A nanobody against a Pseudomonas DUF5629 domain-containing protein

A tyrosine on a strand of the target was the most distinctive residue of this site, offering both an aromatic ring to pack against and a hydroxyl for hydrogen bonding. The target was a DUF5629 domain-containing protein from an unclassified Pseudomonas, possibly just one domain of it, and the binder was a nanobody of 112 residues. All structures and binding effects described here were computed, and none was measured.

Target sequence: MTQTLLTTIPTSDMLVIDGLYTFDFRLEDQHLHITTTEGREEKRWNFDLQQLQAATFDEASQSWTLTDGTGEHRLVCMNGATGNNNDEDEADDDA

Starting nanobody: EVQLVESGGGLVQAGGSLRLSCVASGITLGNHPVAWYRQPPGNERDWVATIRKEKLFYADSVKGRFTVSRDNAKNTLYLQMNSLEPEDTATYYCWDDDLGIWGQGTLVTVSS

Folding the sequences together gives this model.
Amino acid sequence: MTQTLLTTIPTSDMLVIDGLYTFDFRLEDQHLHITTTEGREEKRWNFDLQQLQAATFDEASQSWTLTDGTGEHRLVCMNGATGNNNDEDEADDDA
Amino acid sequence: EVQLVESGGGLVQAGGSLRLSCVASGITLGNHPVAWYRQPPGNERDWVATIRKEKLFYADSVKGRFTVSRDNAKNTLYLQMNSLEPEDTATYYCWDDDLGIWGQGTLVTVSS
């Protein structure tokens, strides 16, 4: 098995791109679309397959570096897929 | 009038602890994501931590030292900061991404 952005993003709970977290991202037809809001401004990034495959991983920061033609971007894929005990406990303040 | 008000900042020695609070008024902090950012002197804001329902997210630089939490009954977001380092010196802001608003910030200065 190969860990790549293509295999990591579908299981990610949250992305951080250029220091901005977002939950609004999707991988469609091997293109990654990321949307976030900074203040009242919507920001968008799009990466095609070649750009995703060219991404480099930095072990020290646990982040990816990739480009989309507007510049170099830093992407962190954050995953809560291991589950928390809070999602079904009454100690959760969500009710 | 909608406001986010941060508090709890101050001067602390390296290795110390502080607890920051962000009280929302005019809005209800709900199940949508809320976060802490910080702006070191002369630098851009950096993401610190986010809470979304039961899931917690931390920047690598603070993981294991900082804890974010939320008290929905008090409409308040917290950041517990332990083992503070001089590099943690910054103005700390809370952020509500779905509403697009910032607090005014609270200054944390960590001396060596």
């Amino acid at each position: 098995m190969t860990q790549t952005l293509l295999t990591t993003i579908p299981t990610s709970d949250m992305l951080v791109i250029d220091g901005l977290y977002t939950f609004d991202f999707r991988l469609e037809d091997q293109h990654l679309h990321i949307t976030t809001t900074e203040g009242r401004e919507e920001k968008r990034w799009n990466f095609d397959l070649q750009q995703l495959q060219a991404a480099t991983f930095d072990e020290a920061s646990q982040s990816w570096t990739l480009t989309d033609g507007t510049g170099e971007h830093r992407l962190v894929c954050m995953n809560g897929a291991t589950g928390n005990n809070n999602d079904e406990d009454e100690a959760d303040d969500d009710a | 009038e909608v406001q986010l008000v941060e508090s709890g900042g101050g001067l602390v020695q390296a290795g110390g602890s502080l607890r920051l609070s962000c009280v929302a008024s005019g809005i209800t902090l709900g199940n949508h994501p809320v976060a802490w950012y910080r702006q070191p002197p002369g630098n851009e804001r950096d993401w610190v931590a986010t809470i979304r329902k039961e899931k917690l997210f931390y920047a690598d630089s603070v993981k294991g030292r900082f804890t974010v939490s939320r008290d929905n009954a008090k409409n308040t977001l917290y950041l517990q900061m332990n083992s503070l380092e001089p590099e943690d010196t910054a103005t700390y802001y809370c952020w509500d991404d779905d509403l697009g608003i910032w607090g005014q910030g609270t200054l944390v200065t960590v001396s060596s």

Residues are numbered sequentially along each chain, not by an antibody scheme. The target's tyrosine, Tyr21, was accompanied by Asp13, Met14, Val16 and Met78 in strands, and by Phe23 and the stretch from Asn79 to Gly83 in loops. At the outset, the binder's Ala35, Tyr37, Trp47, Thr50, Trp95 and Asp97 surrounded Tyr21, while its Pro33, Thr50, Arg52 and Phe57 lay against Phe23. Binder Lys55 formed a salt bridge with target Asp13. Each design was made from, and compared with, the best one so far, called the parent. Mutated residues always belong to the binder.

The first design changed Leu29 to Val in CDR1, and predicted affinity fell. The leucine had no stable contact with the target, yet the variant could not be placed with confidence. The contacts did not explain the loss, and the starting sequence remained the parent.

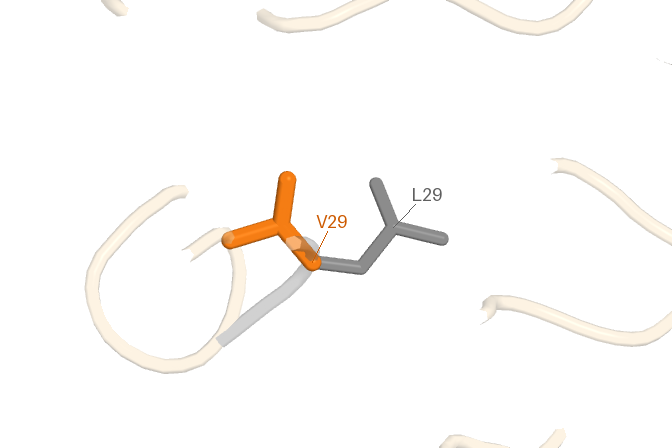
Leu29 to Val, with no target residue near enough to draw; close-ups show the old side chain in gray, the new one in orange and target residues in blue. Only one of the repeated predictions is pictured each time, with dashes for its possible hydrogen bonds; a bond that most other predictions lack is treated as absent in the text.

Trp95 to Asp, in CDR3, was predicted to improve binding. The tryptophan had rested against target Tyr21 and Gly39, whereas the aspartate made a hydrogen bond to Tyr21. A carboxylate is a good acceptor for a phenolic hydroxyl, and this polar pairing apparently suited the spot better than a bulky ring. This design became the parent.

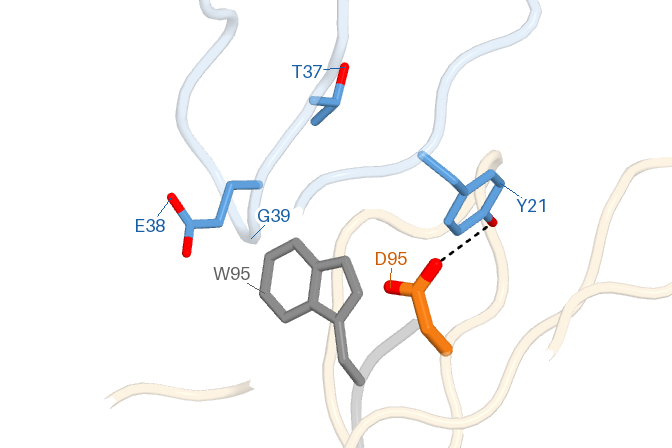
Trp95 to Asp, with target Tyr21, Thr37, Glu38 and Gly39.

Ala35 to Met, in CDR1, was computed to be strongly unfavorable. The alanine's methyl group had sat directly against target Tyr21, and with methionine no reliable complex emerged. There was probably too little room for a long side chain, and the alanine was kept.

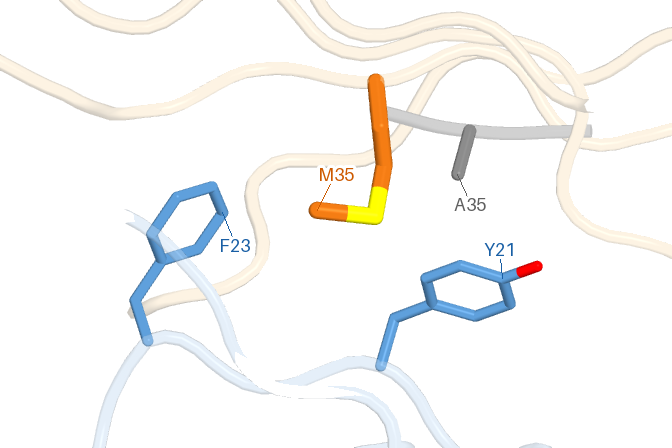
Ala35 to Met, near target Tyr21 and Phe23.

Combining Leu56 to Gln in CDR2 with Asp97 to Trp and Gly100 to His in CDR3 left predicted affinity about the same. Asp97 had only grazed target Tyr21, but the tryptophan spread across Tyr21, Thr22, Phe23, Asp24 and Thr36. His100 lay against target Thr37, and residue 56 kept its main-chain hydrogen bond to target Ala81. The broader contact brought no net gain, so the parent stood.

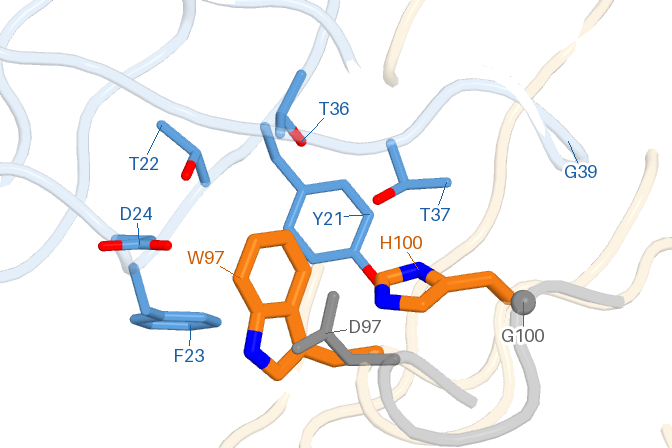
Asp97 to Trp and Gly100 to His, with target Tyr21 through Asp24, Thr36, Thr37 and Gly39.

Asn31 to Arg and Val34 to Leu in CDR1, together with Asp95 to Trp, were predicted to impair binding. Residues 31 and 34 had little or no target contact in either form, while residue 95 traded its hydrogen bond for packing on target Tyr21 and Gly39. The nanobody shifted, and its Asp97 bonded to Tyr21 and its Lys53 paired with target Asp94. The restored tryptophan was the likeliest cause of the loss, though it was not isolated here. The design was dropped.

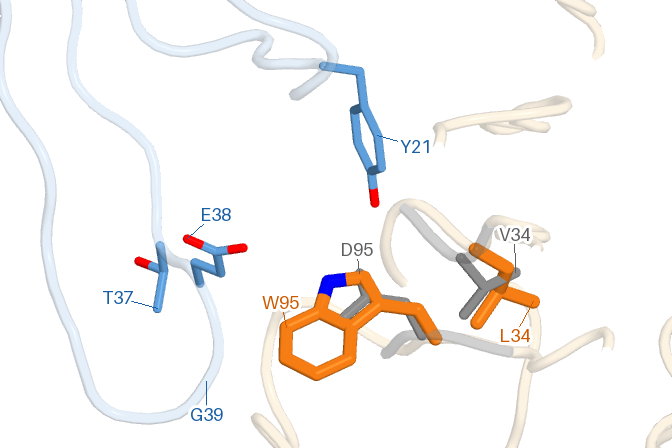
Asp95 to Trp and Val34 to Leu, with target Tyr21, Thr37, Glu38 and Gly39.

Gly100 to Leu was computed to be roughly neutral. The glycine had brushed target Gly39 and Arg40, and the leucine settled against Thr37 and Arg40. Nonpolar bulk seemed to earn little on this polar rim, and the parent was unchanged.

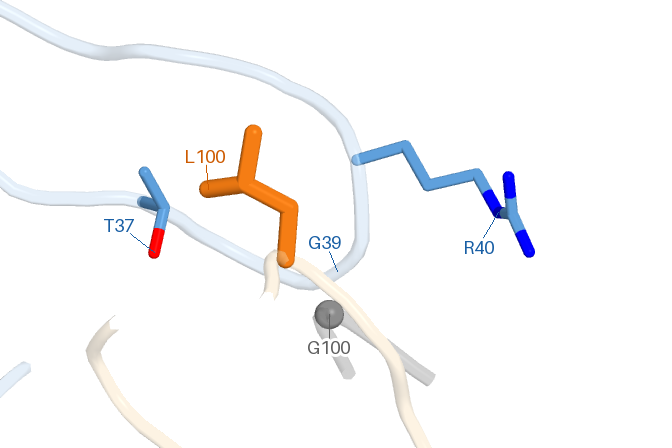
Gly100 to Leu, beside target Thr37, Gly39 and Arg40.

With Gly30 to Ser in CDR1, Arg52 to His in CDR2 and Asp95 to Trp, predicted affinity fell. Residue 30 stayed clear of the target, and histidine lay on target Phe23 as arginine had. Trp95, however, gave up the hydrogen bond and made only glancing contact with target Tyr21 and Gly39. The binder moved, and its Thr50 lost touch with target Met14. This design was also discarded, with suspicion again on the tryptophan.

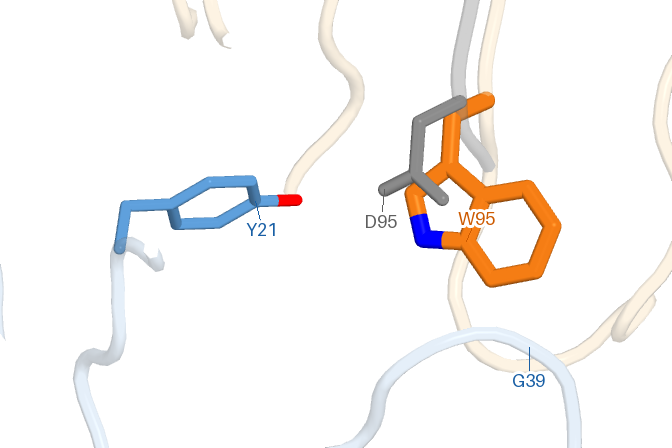
Asp95 to Trp, with target Tyr21 and Gly39.

The next design joined Pro33 to Tyr in CDR1 with Arg52 to Lys and Phe57 to Leu in CDR2, and was predicted to impair binding severely. All three original residues had touched target Phe23, and Phe57 had also covered Asp13, Met14, Asn79 and Gly80. The variant had no dependable binding mode and was rejected. The mutations had disturbed one shared patch, and their effects could not be separated.

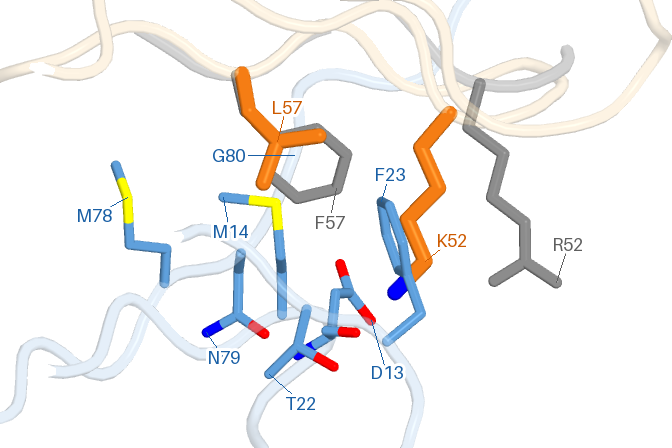
Phe57 to Leu and Arg52 to Lys, laid onto the parent's pose, with target Asp13, Met14, Thr22, Phe23 and Met78 through Gly80.

Pro33 to Ile made little difference to predicted affinity. The proline had contacted target Phe23, and the isoleucine reached Tyr21 as well, with the nanobody repositioned. A branched aliphatic group was tolerated beside these rings but offered no advantage in this parent, which was retained.

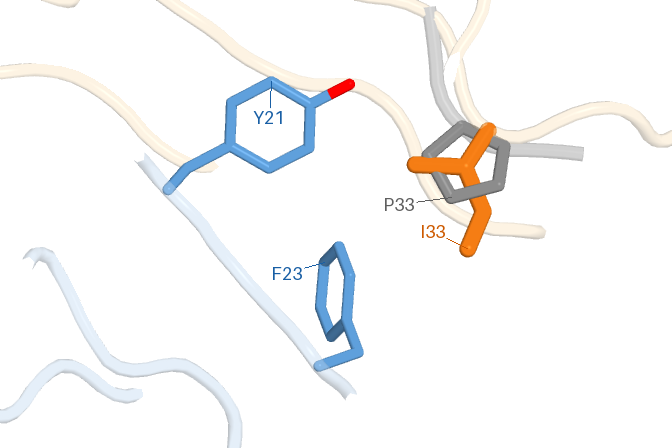
Pro33 to Ile, with target Tyr21 and Phe23.

Three CDR2 mutations, Arg52 to Gln, Leu56 to Phe and Phe57 to Gln, made predicted affinity fall steeply. The original residues had supplied packing on target Phe23, the main-chain bond to Ala81 and the ring over Met14 and its neighbors. The variant's position on the target was uncertain, and it was set aside. Replacing that ring with a flexible amide was a plausible cause.

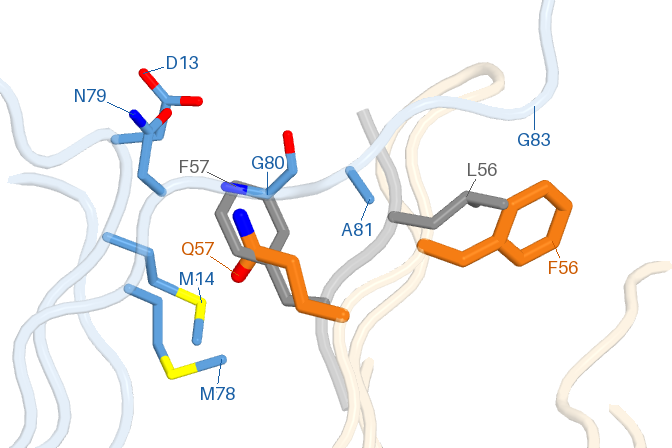
Phe57 to Gln and Leu56 to Phe, with target Asp13, Met14, Met78 through Ala81, and Gly83.

Phe57 to Val, on its own, was computed to be highly unfavorable. The phenyl ring had reached from target Asp13, Met14 and Phe23 across to Asn79 and Gly80, and without it no credible complex was found. Valine is hydrophobic but presumably too short to span this surface. The phenylalanine stayed, and its removal could have been enough to explain the losses in the leucine and glutamine combinations.

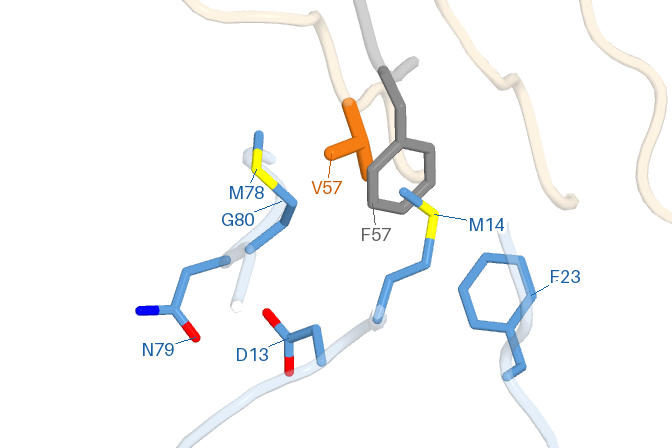
Phe57 to Val, among target Asp13, Met14, Phe23 and Met78 through Gly80.

Arg52 to Ser and Tyr58 to Phe in CDR2, with Gly100 to Pro, had no clear effect on predicted binding. Serine still touched target Phe23, residue 58 still only skimmed Met78, and proline fitted against Gly39 and Arg40. Neither the arginine's charge nor the tyrosine's hydroxyl appeared essential. The parent was not replaced.

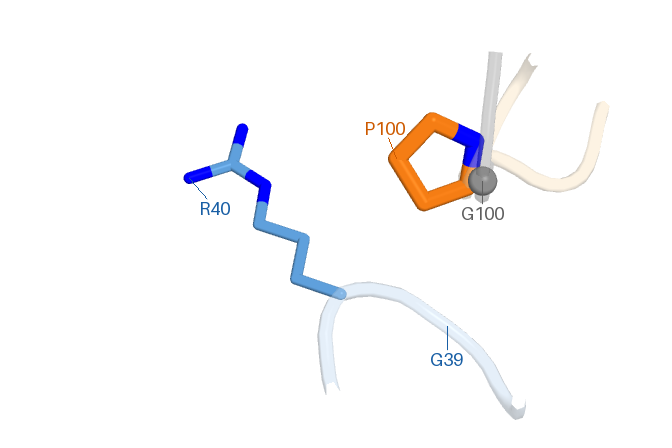
Gly100 to Pro, next to target Gly39 and Arg40.

After Leu56 to Ala, predicted affinity was essentially unchanged. The hydrogen bond to target Ala81 survived, as befits a bond between backbones, although a similar one from binder Glu54 to target Gly83 disappeared. The leucine side chain seemed to contribute little, but trimming it did not displace the parent.

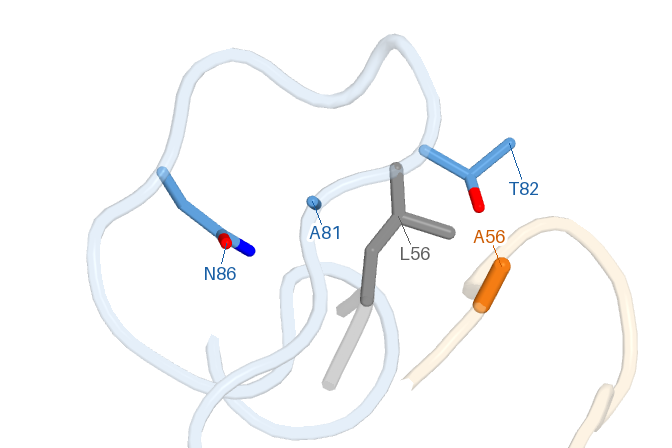
Leu56 to Ala, with target Ala81, Thr82 and Asn86.

Phe57 to His was predicted to impair binding. The imidazole stayed against target Met14, Phe23 and Gly80, touched Met78, and formed hydrogen bonds to Asp13 and the Gly80 backbone. A flat ring thus preserved a recognizable complex where valine had not. The new bonds probably failed to repay the cost of burying a smaller, more polar ring, and phenylalanine was retained.

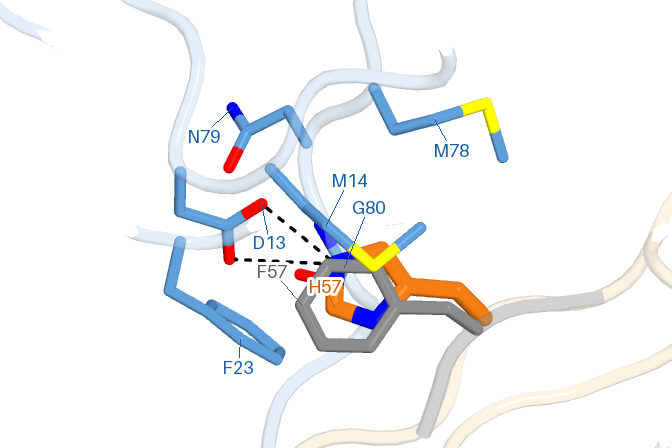
Phe57 to His, with target Asp13, Met14, Phe23 and Met78 through Gly80.

When Val34 to Met in CDR1 was combined with Thr50 to Val and Leu56 to Gly in CDR2, predicted affinity rose. Valine met the same target residues as threonine, Met14, Tyr21 and Phe23, but with a methyl in place of a hydroxyl, which may have suited these largely nonpolar neighbors. Gly56 kept the backbone bond to target Ala81, and Met34 had no lasting contact. As the nanobody reseated, its framework Trp47 gained a hydrogen bond to the backbone of target Gly19, and its Asp97 took over from Asp95 in bonding to Tyr21. No single mutation could be credited, and all three passed into the new parent.

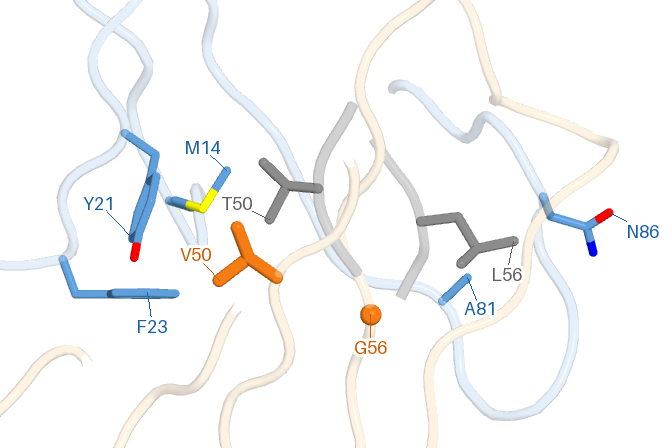
Thr50 to Val and Leu56 to Gly, with target Met14, Tyr21, Phe23, Ala81 and Asn86.

Val50 to Tyr, Phe57 to Tyr and Tyr58 to Trp were together computed to be very unfavorable. Residues 50 and 57 had shared target Met14 and Phe23, while residue 58 lay at the edge of Met78. With all three enlarged, the complex could not be modelled reliably. Crowding was a reasonable explanation, and none was adopted.

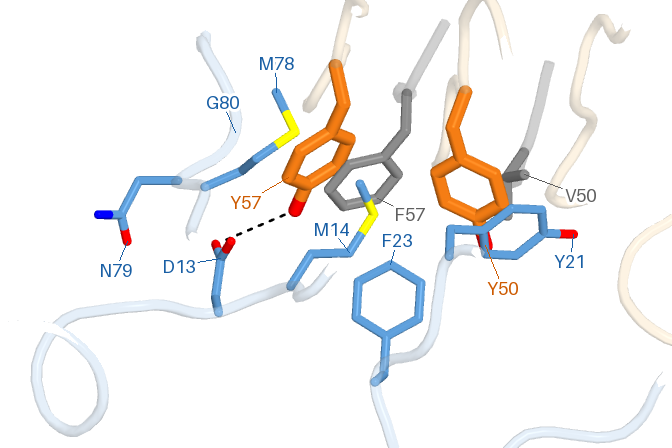
Phe57 to Tyr and Val50 to Tyr, with target Asp13, Met14, Tyr21, Phe23 and Met78 through Gly80.

A design bearing Ala35 to Ile, Lys55 to Asp and Phe57 to Trp showed a large fall in predicted affinity. Ile35 still met target Tyr21, and Trp57 covered the phenylalanine's surface and added a hydrogen bond to Asp13. The mutation at 55 in CDR2, however, reversed a charge and removed the salt bridge to Asp13. The binder shifted, and its Trp47 lost both the Gly19 bond and its packing on Tyr21. The charge, the added bulk or both could have been responsible, and the parent stood.

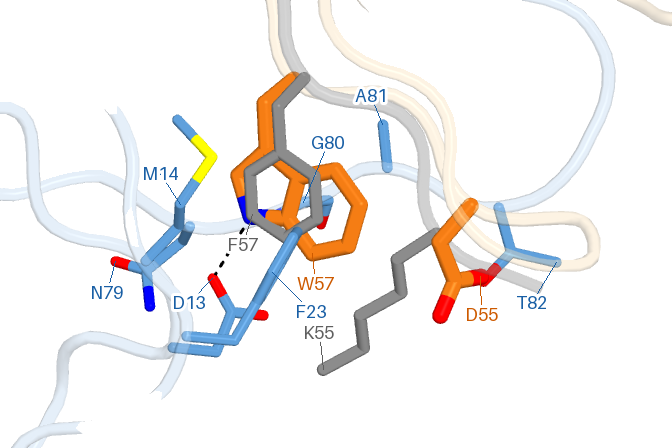
Phe57 to Trp and Lys55 to Asp, with target Asp13, Met14, Phe23 and Asn79 through Thr82.

Val50 to Ala was predicted to impair binding sharply. Valine had touched target Met14, Tyr21 and Phe23, whereas alanine reached only Tyr21. The nanobody moved, losing the hydrogen bonds from its Trp47 to Gly19 and from its Asp97 to Tyr21. The branched side chain, which was kept, seemed to fill a space on which the surrounding contacts depended.

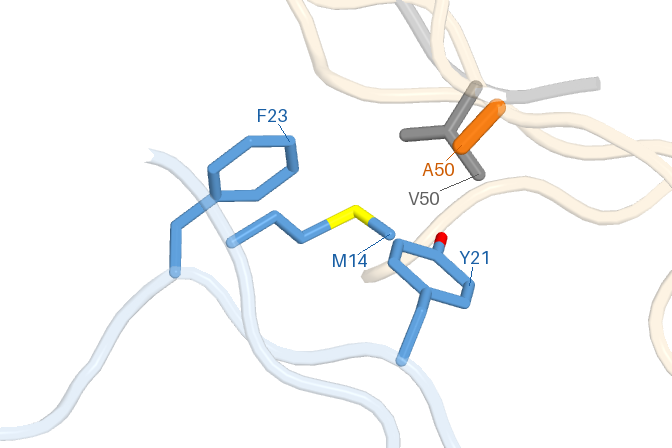
Val50 to Ala, with target Met14, Tyr21 and Phe23.

Pro33 to Ile, made in the current parent, was computed to be favorable. Isoleucine lay against target Phe23 as proline had, and binder Val50 lost its contact with Met14, so the contacts offered no clear explanation. Since the same mutation had been neutral earlier, its value apparently depended on the intervening mutations at 34, 50 and 56. It was carried forward.

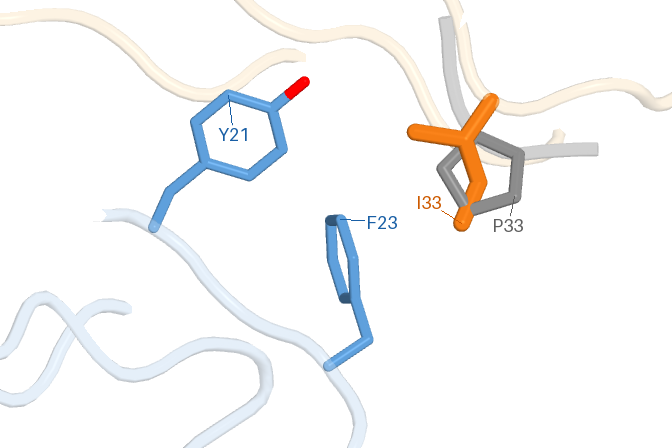
Pro33 to Ile, beside target Tyr21 and Phe23.

That design was the best overall. It differed from the start by Pro33 to Ile, Val34 to Met, Thr50 to Val, Leu56 to Gly and Trp95 to Asp. Its interface was modelled with confidence, and its predicted affinity was far above that of the starting nanobody.

Final nanobody: EVQLVESGGGLVQAGGSLRLSCVASGITLGNHIMAWYRQPPGNERDWVAVIRKEKGFYADSVKGRFTVSRDNAKNTLYLQMNSLEPEDTATYYCDDDDLGIWGQGTLVTVSS

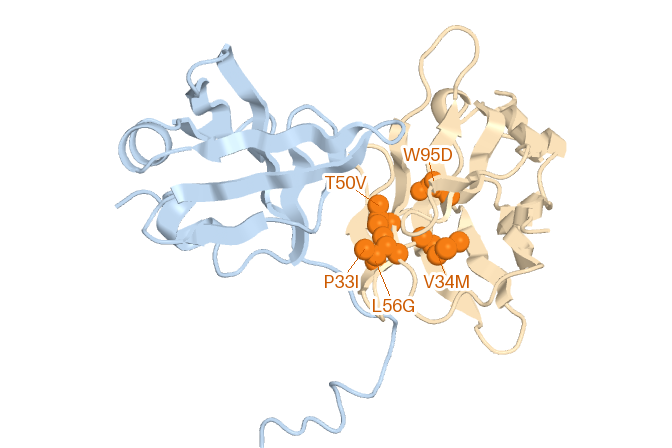
The whole final complex, with the target in pale blue, the binder in pale orange and the side chains that differ from the start as orange spheres.

The predictions favored a close fit around the target's two rings, Tyr21 and Phe23. At Tyr21 this meant a small Ala35 on the binder, the framework aromatics Tyr37 and Trp47, and an acceptor for the hydroxyl, supplied by Asp97 in the final design. Aspartate was preferred to tryptophan at 95. Binder position 50, touching both rings, called for a compact branched residue such as valine, and isoleucine at 33 against Phe23 helped in the later setting. Position 57 was best served by phenylalanine, spanning target Asp13, Met14, Phe23 and Met78 through Gly80. Around this core, the best design held a salt bridge from Lys55 to target Asp13 and hydrogen bonds from Trp47 and Gly56 to the backbones of target Gly19 and Ala81.

Binder positions 52, 56, 58 and 100 tolerated some variation, and extra contact from 97 and 100 brought no computed benefit. The predictions argued against added bulk at 35, alanine at 50, a smaller or more polar residue at 57, and valine at 29. Less certainly, since they were seen only in combinations, they also disfavored larger rings at 50 and 57 and a negative charge at 55.